The surface covered by this nanobody consisted of a stretch of β-strand, the loops at either end of it, and the helices on its flanks. It belonged to the DegV domain-containing protein DR_1986 of Deinococcus radiodurans. All structures and binding outcomes described here were computed, and none was measured.

Target sequence: MSIAIVTDSTSDLTPEHLAALGVTGVPLYVLFEGQLYQDGVQLSARQLVEGVRAGKAIPSTSQPSPAEFAQAYAQALEHADEVLSLHISGQLSGTVGSARLAAQEFGGRVTVVDTHTVTLGLGLQVLRAAELVRAGQSVPQIVQTLERVYPQADLRFTVDTLDFLRLNGRIGGASALLGGLLNIKPLLVVRGGRVDAGGRVRGQKKALADLAEHVRRYVSQHGGARVAFLATVGGEEDRAAVRAQLSDLHFQDMGDHEIGAVVTVHAGPGAVGVALEPLSA

Starting nanobody: EVKLVESGGGLVQPGGSLRLSCAASGFTFSYYLMGWYRQTPGKQRDLVADIHWEGDTKYGDSVKGRFTISRDNTKNTVYLQMNSLKPEDTAVYYCARGSQFYDQHKGRDFDHWGQGTQVTVSS

In silico complex, binder last:
């Protein structure tokens, strides 16, 4: 049976990358100064950051509607027998709820997965699912593989400020890092589908070193890794600095990625991180 | 209306065998994952086995090698063959329909349940 993959824009895989994989991306929305913008279609992450720096309003985000998912599923089922739909954590967004409601209209042909992650944590799962479809695996085989990968997957990052996470209600367990001393950088993870505390260090240089050391430990512990490097606008030099500290390490390089507008609303500019999965499931 | 009706439970001696059946109606059976769970007094329901419409199966650790789940999509029925039964297999066994929603942290979501059938393994 042929399988189509649908994901949402918080995967932070570019529309061009998704198109090359034959994957459909459903955009979320940024609400800014009374206007809704489709993530990556009507508003880039750079445009968002420029607008925030210039304006006085705090942006917010919203999920796609069930109708938008239903349209995506109907279109996908014109060319495929089943849909596998992979989404940002339900603990972070109503997106997976919208997808689940839409899926009810398709008689069991649409399987919806709450991945309990975001950005390239989700993006790496989308890439793995696409590889498994190409290898001829069925939907239940793919889902079982993703279930085995999930406990070993990791998303670790640092932000310039916790304010974006706090003001938009996605700070989660990272609230334990509030009130730190001057020049203390938070280290954050996604745990149980939510943002959580990963530690804190003094200064940006130490934060970047912590990210690089985390990759080294992961590779050692798992005998390898698939590694993606992430930044919001403003974090590109720091992302390159993390990568440079790993030039002697062998891993499957999943590339450098810009975090898109929707996720940037919550993480803020200047964020840097890594997404990790085991080489094999 | 989704309806799941279990049968085949009963009293059996240790080492014996039972075959449970679950008749399903009210939905397109061949599109859904189906499963068996069991519950002992004072405990949560535990996965015994599940089966996808294409035949892929998953078993709880305590029943692997002794129990076999199967399905007949033409009869809208899922079966659990239970061999080498032990006193600790004593429980109410529930048929369940998997939803098309997966939570990677919590596993498969099940949205409909039968009334259950008692299996008692005693000397």
């Amino acid at each position: 049976m042929s399988i189509a993959i649908v994901t949402d824009s918080t995967s932070d895989l570019t529309p061009e990358h998704l198109a090359a994989l034959g994957v459909t991306g459903v955009p979320l929305y940024v609400l800014f100064e009374g206007q809704l913008y489709q993530d990556g279609v009507q508003l880039s992450a750079r445009q968002l950051v420029e607008g925030v720096r210039a304006g006085k309003a705090i942006p917010s985000t919203s999920q796609p509607s069930p109708a938008e998912f239903a349209q995506a599923y109907a279109q996908a089922l014109e060319h495929a027998d089943e849909v596998l739909s992979l989404h940002i954590s339900g603990q972070l967004s109503g997106t997976v709820g919208s997808a689940r409601l839409a899926a009810q209209e398709f008689g069991g042909r649409v399987t919806v997965v709450d991945t309990h992650t975001v950005t390239l944590g989700l993006g790496l799962q989308v890439l793995r699912a696409a590889e498994l479809v190409r290898a001829g695996q069925s939907v239940p085989q793919i889902v079982q593989t993703l279930e085995r990968v999930y406990p070993q997957a990791d998303l670790r990052f640092t932000v310039d400020t916790l304010d974006f996470l706090r003001l938009n209600g996605r700070i989660g367990g990272a609230s334990a890092l509030l009130g730190g001393l001057l020049n203390i950088k938070p280290l954050l993870v996604v745990r149980g589908g939510r943002v959580d505390a990963g530690g804190r260090v003094r200064g940006q240089k130490k934060a970047l070193a912590d990210l690089a050391e985390h990759v080294r430990r992961y590779v050692s512990q798992h005998g390898g890794a698939r590694v993606a490097f992430l930044a919001t606008v403003g974090g590109e030099e720091d992302r390159a600095a993390v990568r440079a500290q790993l030039s002697d390490l062998h891993f499957q390089d999943m590339g450098d990625h810009e975090i898109g507008a929707v996720v940037t609303v919550h993480a803020g500019p200047g964020a840097v991180g890594v997404a990790l999965e085991p080489l094999s499931a | 209306e989704v309806k799941l009706v279990e049968s085949g439970g009963g009293l059996v001696q240790p080492g014996g065998s039972l075959r449970l059946s679950c008749a399903a109606s009210g939905f397109t059976f061949s599109y859904y994952l189906m499963g068996w769970y069991r519950q002992t007094p004072g405990k949560q329901r535990d996965l015994v086995a599940d089966i996808h419409w294409e035949g892929d199966t998953k078993y709880g650790d305590s029943v692997k090698g002794r129990f076999t789940i199967s399905r007949d999509n033409t009869k809208n029925t899922v079966y659990l063959q239970m061999n080498s039964l032990k006193p600790e297999d004593t429980a109410v066994y529930y048929c369940a329909r998997g939803s098309q929603f997966y939570d990677q942290h919590k596993g498969r979501d099940f949205d409909h349940w039968g009334q259950g059938t008692q299996v008692t393994v005693s000397s």

Residues were numbered sequentially along each chain, without an antibody numbering scheme. In the starting model, the binder's CDR3 ran alongside the target strand, making backbone hydrogen bonds to its V112 and D114. CDR1 lay against the target's G107–R109 loop, and CDR2 near its P140. Each step was built on, and compared with, the best design so far, called the incumbent.

Step 1 made the change F101E in CDR3, where the phenylalanine had rested against the target's V96, R100, V112 and D114. Predicted affinity worsened greatly, and the incumbent was kept. The variant could not be placed reliably on the target. Glutamate might in principle have paired with the target's R100, but it was probably a poor substitute for a ring that covered nonpolar valines.

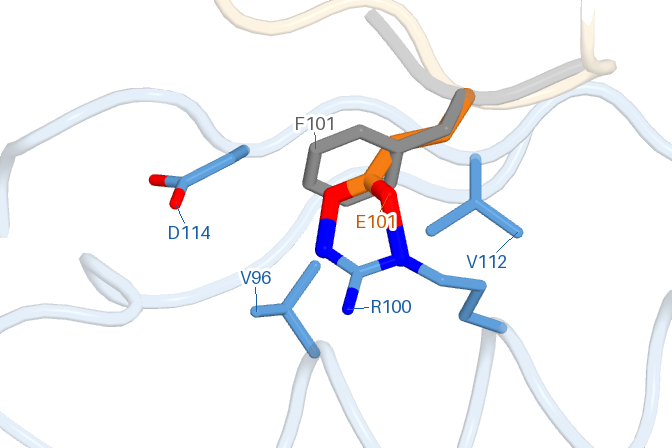
F101E, with the old side chain in gray, the new one in orange, and target residues V96, R100, V112 and D114 in blue. These views use one predicted model apiece and draw its polar contacts as dashes; the discussion ignores those that don't recur across predictions.

Step 2 introduced R108F, replacing a CDR3 arginine that had no consistent contact with the target. Modelled engagement of the target intensified, and the variant became the incumbent. The new ring lay against the target's helical V143, while the binder's E54 gained a hydrogen bond to target S138. Covering the valine with a hydrophobic side chain was the likely benefit.

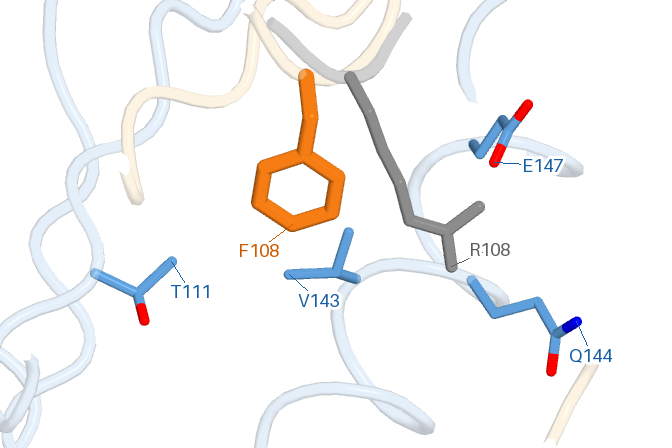
R108F with target residues T111, V143, Q144 and E147.

Step 3 tested Y31D in CDR1, where the tyrosine had leaned on the target's G108 and R109. Bearing this change, the binder was predicted to bind less strongly, so the tyrosine stayed. No dependable pose emerged. The loss of the large side chain may have mattered more than any attraction between aspartate and the target's R109.

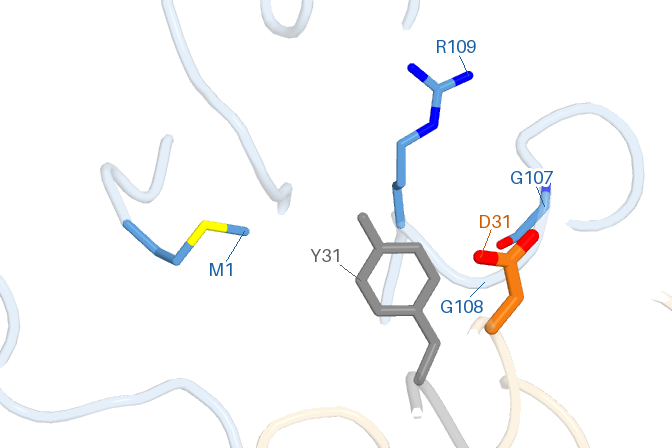
Y31D with target residues M1, G107, G108 and R109.

Step 4 combined H52N/F101R. The CDR2 histidine had grazed the target's P140, and the phenylalanine had sat among its V96, R100, V112 and D114. Computed affinity fell far below that of the incumbent, which was retained. The binding geometry became uncertain. Placing arginine beside the target's valines and R100 was a plausible cause, although the effects of the two changes could not be separated.

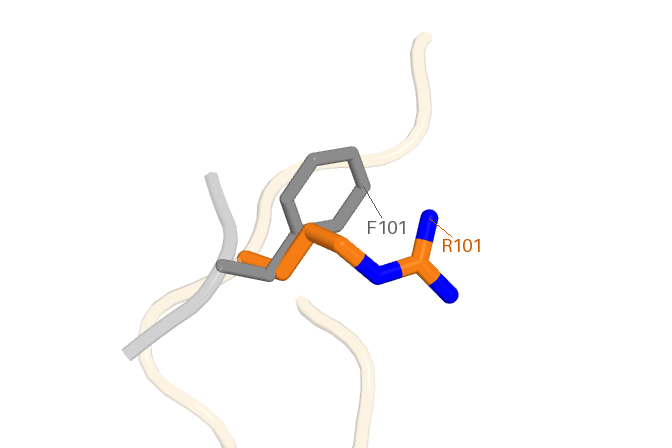
F101R, with the old binder laid onto the new pose.

Step 5 paired Y31R/H52T. The tyrosine had contacted the target's G108 and R109, and the histidine had only brushed its P140. The calculations indicated that the pair strongly favored complex formation, and both changes were carried forward. Binder R31 kept the loop contacts despite the like charge of target R109, and binder T52 settled against target P140. The binder's E54 traded its hydrogen bond with target S138 for packing, and its H105 gained a hydrogen bond to target H116. A closer fit at the proline may have helped, but neither change could be credited alone.

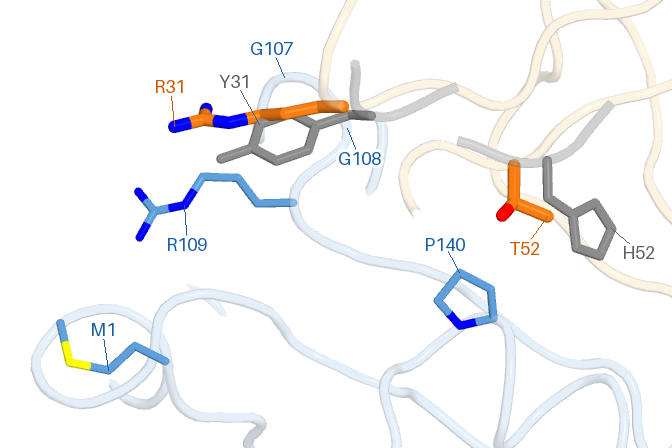
Y31R/H52T with target residues M1, G107, G108, R109 and P140.

Step 6 made the change F101W, enlarging the ring that met the target's V96, R100, V112 and D114. Predicted affinity worsened sharply, and the incumbent stood. The model offered no trustworthy pose. Aromatic character alone was apparently insufficient, perhaps because the indole was too bulky for the space between helix and strand.

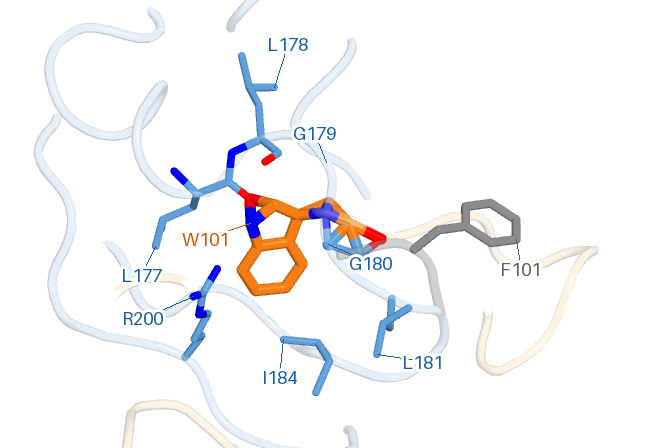
F101W, with the old binder laid onto the new pose and target residues L177, L178, G179, G180, L181, I184 and R200 drawn.

Step 7 introduced K58N at a CDR2 lysine with no lasting target contact. Modelled engagement waned greatly, and the change was dropped. The asparagine found no steady partner either. Elsewhere, binder W53 lost its hydrogen bond to target E82, binder F101 lost contact with target V96, and binder R31 was no longer close to target R109. The lysine may have supported the binding geometry indirectly, but its own contacts did not explain the result.

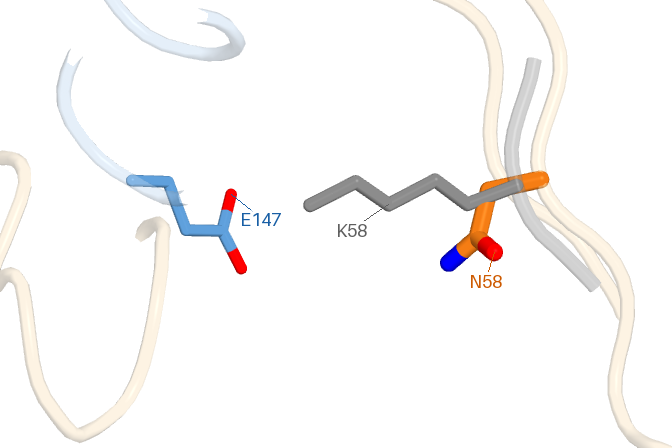
K58N with target residue E147.

Step 8 tested D56R, reversing the charge of a CDR2 aspartate that had lightly touched the target's P140 and Q141. With this change, the binder was expected to bind far less strongly, and the incumbent remained. The complex was too uncertain for new contacts to be read. Either the added bulk or the loss of the carboxylate could have been responsible.

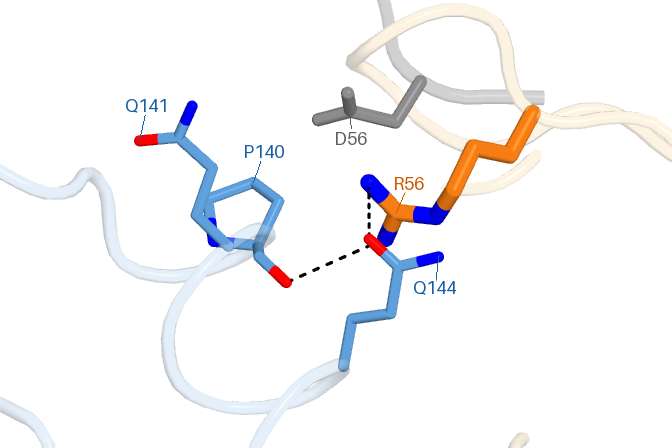
D56R with target residues P140, Q141 and Q144.

Step 9 made the change D56S at the same aspartate, on the fringe of the target's P140 and Q141. Computed affinity decreased steeply relative to the incumbent, which was again kept. No reliable pose was found. Because a small neutral residue also fared badly, bulk alone was an unlikely explanation. The aspartate may have helped to shape CDR2, since its marginal target contacts did not account for such losses.

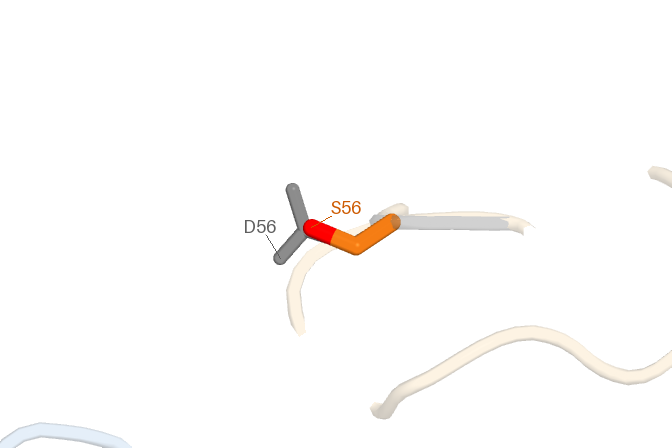
D56S, with the old binder laid onto the new pose.

Step 10 introduced Q100E in CDR3. The glutamine had hydrogen-bonded to the backbone of target G108, while its own backbone paired with that of target V112. The calculations indicated that the change strongly disfavored complex formation, and it was discarded. The variant had no well-defined placement. Glutamate resembles glutamine in shape but lacks the amide donor, so it probably could not satisfy a backbone carbonyl in the target loop.

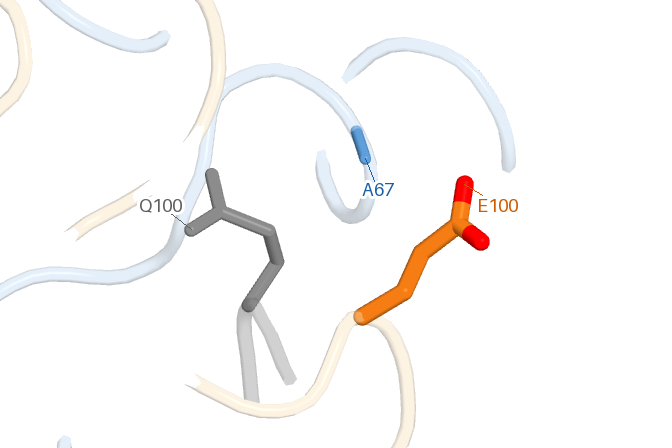
Q100E, with the old binder laid onto the new pose and target residue A67 drawn.

Step 11 tested Q104M in CDR3. The glutamine had contacted the target's T115 and Y150, hydrogen-bonded to its Q125, and paired backbone to backbone with its D114. Predicted affinity improved, and the variant became the incumbent. Methionine kept the backbone bond and nestled among the target's T115, H116, L146 and Y150. Fitting a flexible nonpolar chain against the leucine and tyrosine apparently outweighed the lost side-chain hydrogen bond.

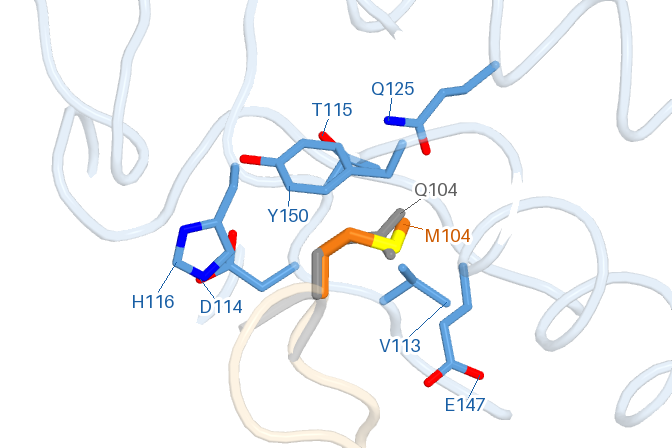
Q104M with target residues V113, D114, T115, H116, Q125, E147 and Y150.

Step 12 combined T52Q/W53V in CDR2. The threonine had rested on target P140, while the tryptophan had covered the target's V139 and P140 and hydrogen-bonded to its E82. Modelled engagement waned, and neither change was kept. Binder Q52 still lay against the proline, but V53 scarcely reached it. The binder's E54 also lost its packing on target S138 and P140, though it regained a hydrogen bond to the serine. Thinner coverage of this nonpolar patch was the likely cost, although neither change was tested alone.

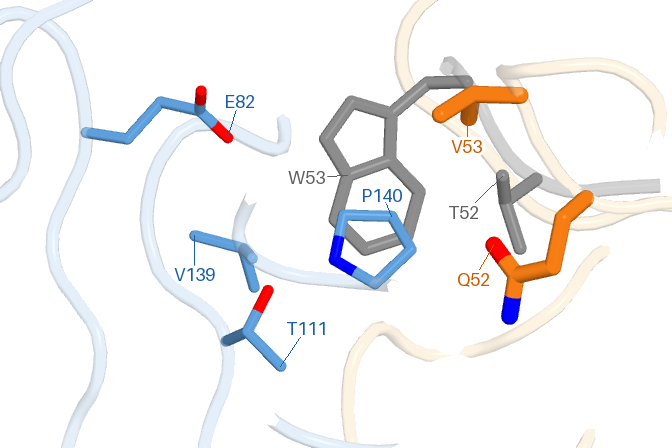
T52Q/W53V with target residues E82, T111, V139 and P140.

Step 13 made the change F108V, replacing the ring that lay on the target's V143. Bearing valine, the binder was predicted to bind less strongly, and the incumbent held. The new residue made no stable target contact, and among other shifts the binder's Q100 lost its hold on target G108. Valine was hydrophobic but probably too short, which agreed with the reading of step 2.

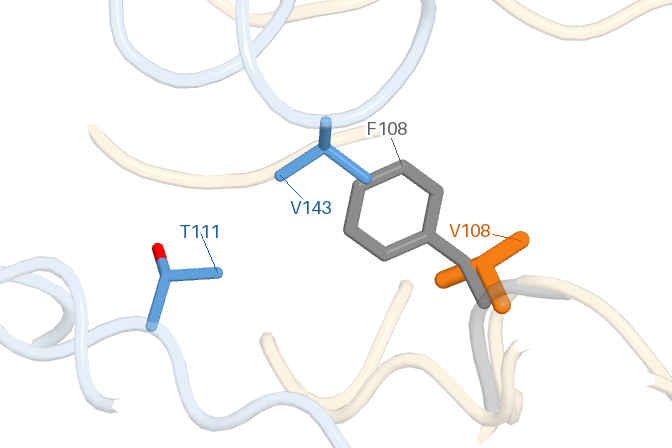
F108V with target residues T111 and V143.

Step 14 paired Y32L/F101M. The CDR1 tyrosine had covered the target's G107 and G108 and hydrogen-bonded to the backbone of the latter, while the phenylalanine had contacted target V96, R100, V112 and D114. Computed affinity decreased greatly relative to the incumbent, which was retained. The leucine only skimmed target G108, and the methionine kept target R100 and V112 but lost V96 and D114. Both sites had given up a flat ring, and either loss could have contributed.

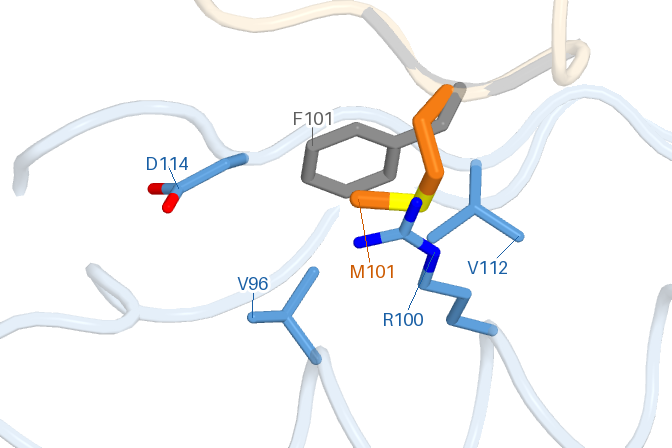
F101M with target residues V96, R100, V112 and D114.

The best design of the series was the incumbent from step 11, carrying Y31R/H52T/Q104M/R108F. Its interface was modelled with confidence, and its predicted binding was far better than that of the start.

Final sequence: EVKLVESGGGLVQPGGSLRLSCAASGFTFSRYLMGWYRQTPGKQRDLVADITWEGDTKYGDSVKGRFTISRDNTKNTVYLQMNSLKPEDTAVYYCARGSQFYDMHKGFDFDHWGQGTQVTVSS

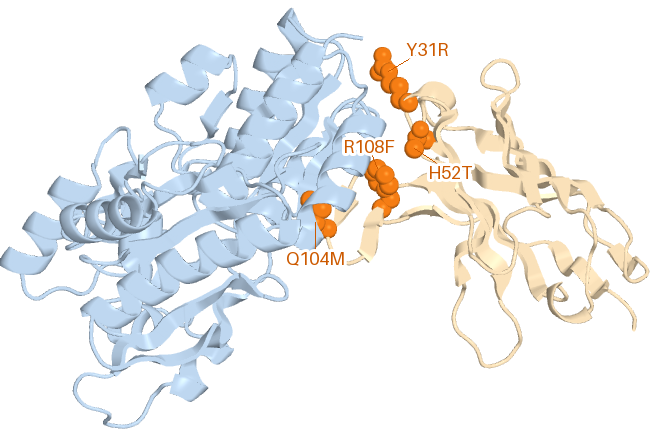
The whole final complex, with the target in pale blue, the binder in pale orange, and the side chains that differ from the start as orange spheres.

Against this target, the predictions favored a CDR3 that paired with the strand through the backbones of binder residues 100, 102 and 104, with nonpolar side chains reaching the neighboring helices. On the binder, that meant phenylalanine at 101 and 108, methionine at 104, and a neutral amide at 100. Around this core, the preferred binder combined R31 with T52 and kept the aromatic Y32 and W53, although the evidence for these came from paired changes. The predictions argued against charged or bulkier residues at binder position 101, acidic residues at 31 or 100, and a short side chain at 108. They also favored leaving the binder's D56 and K58 in place, however little these touched the target.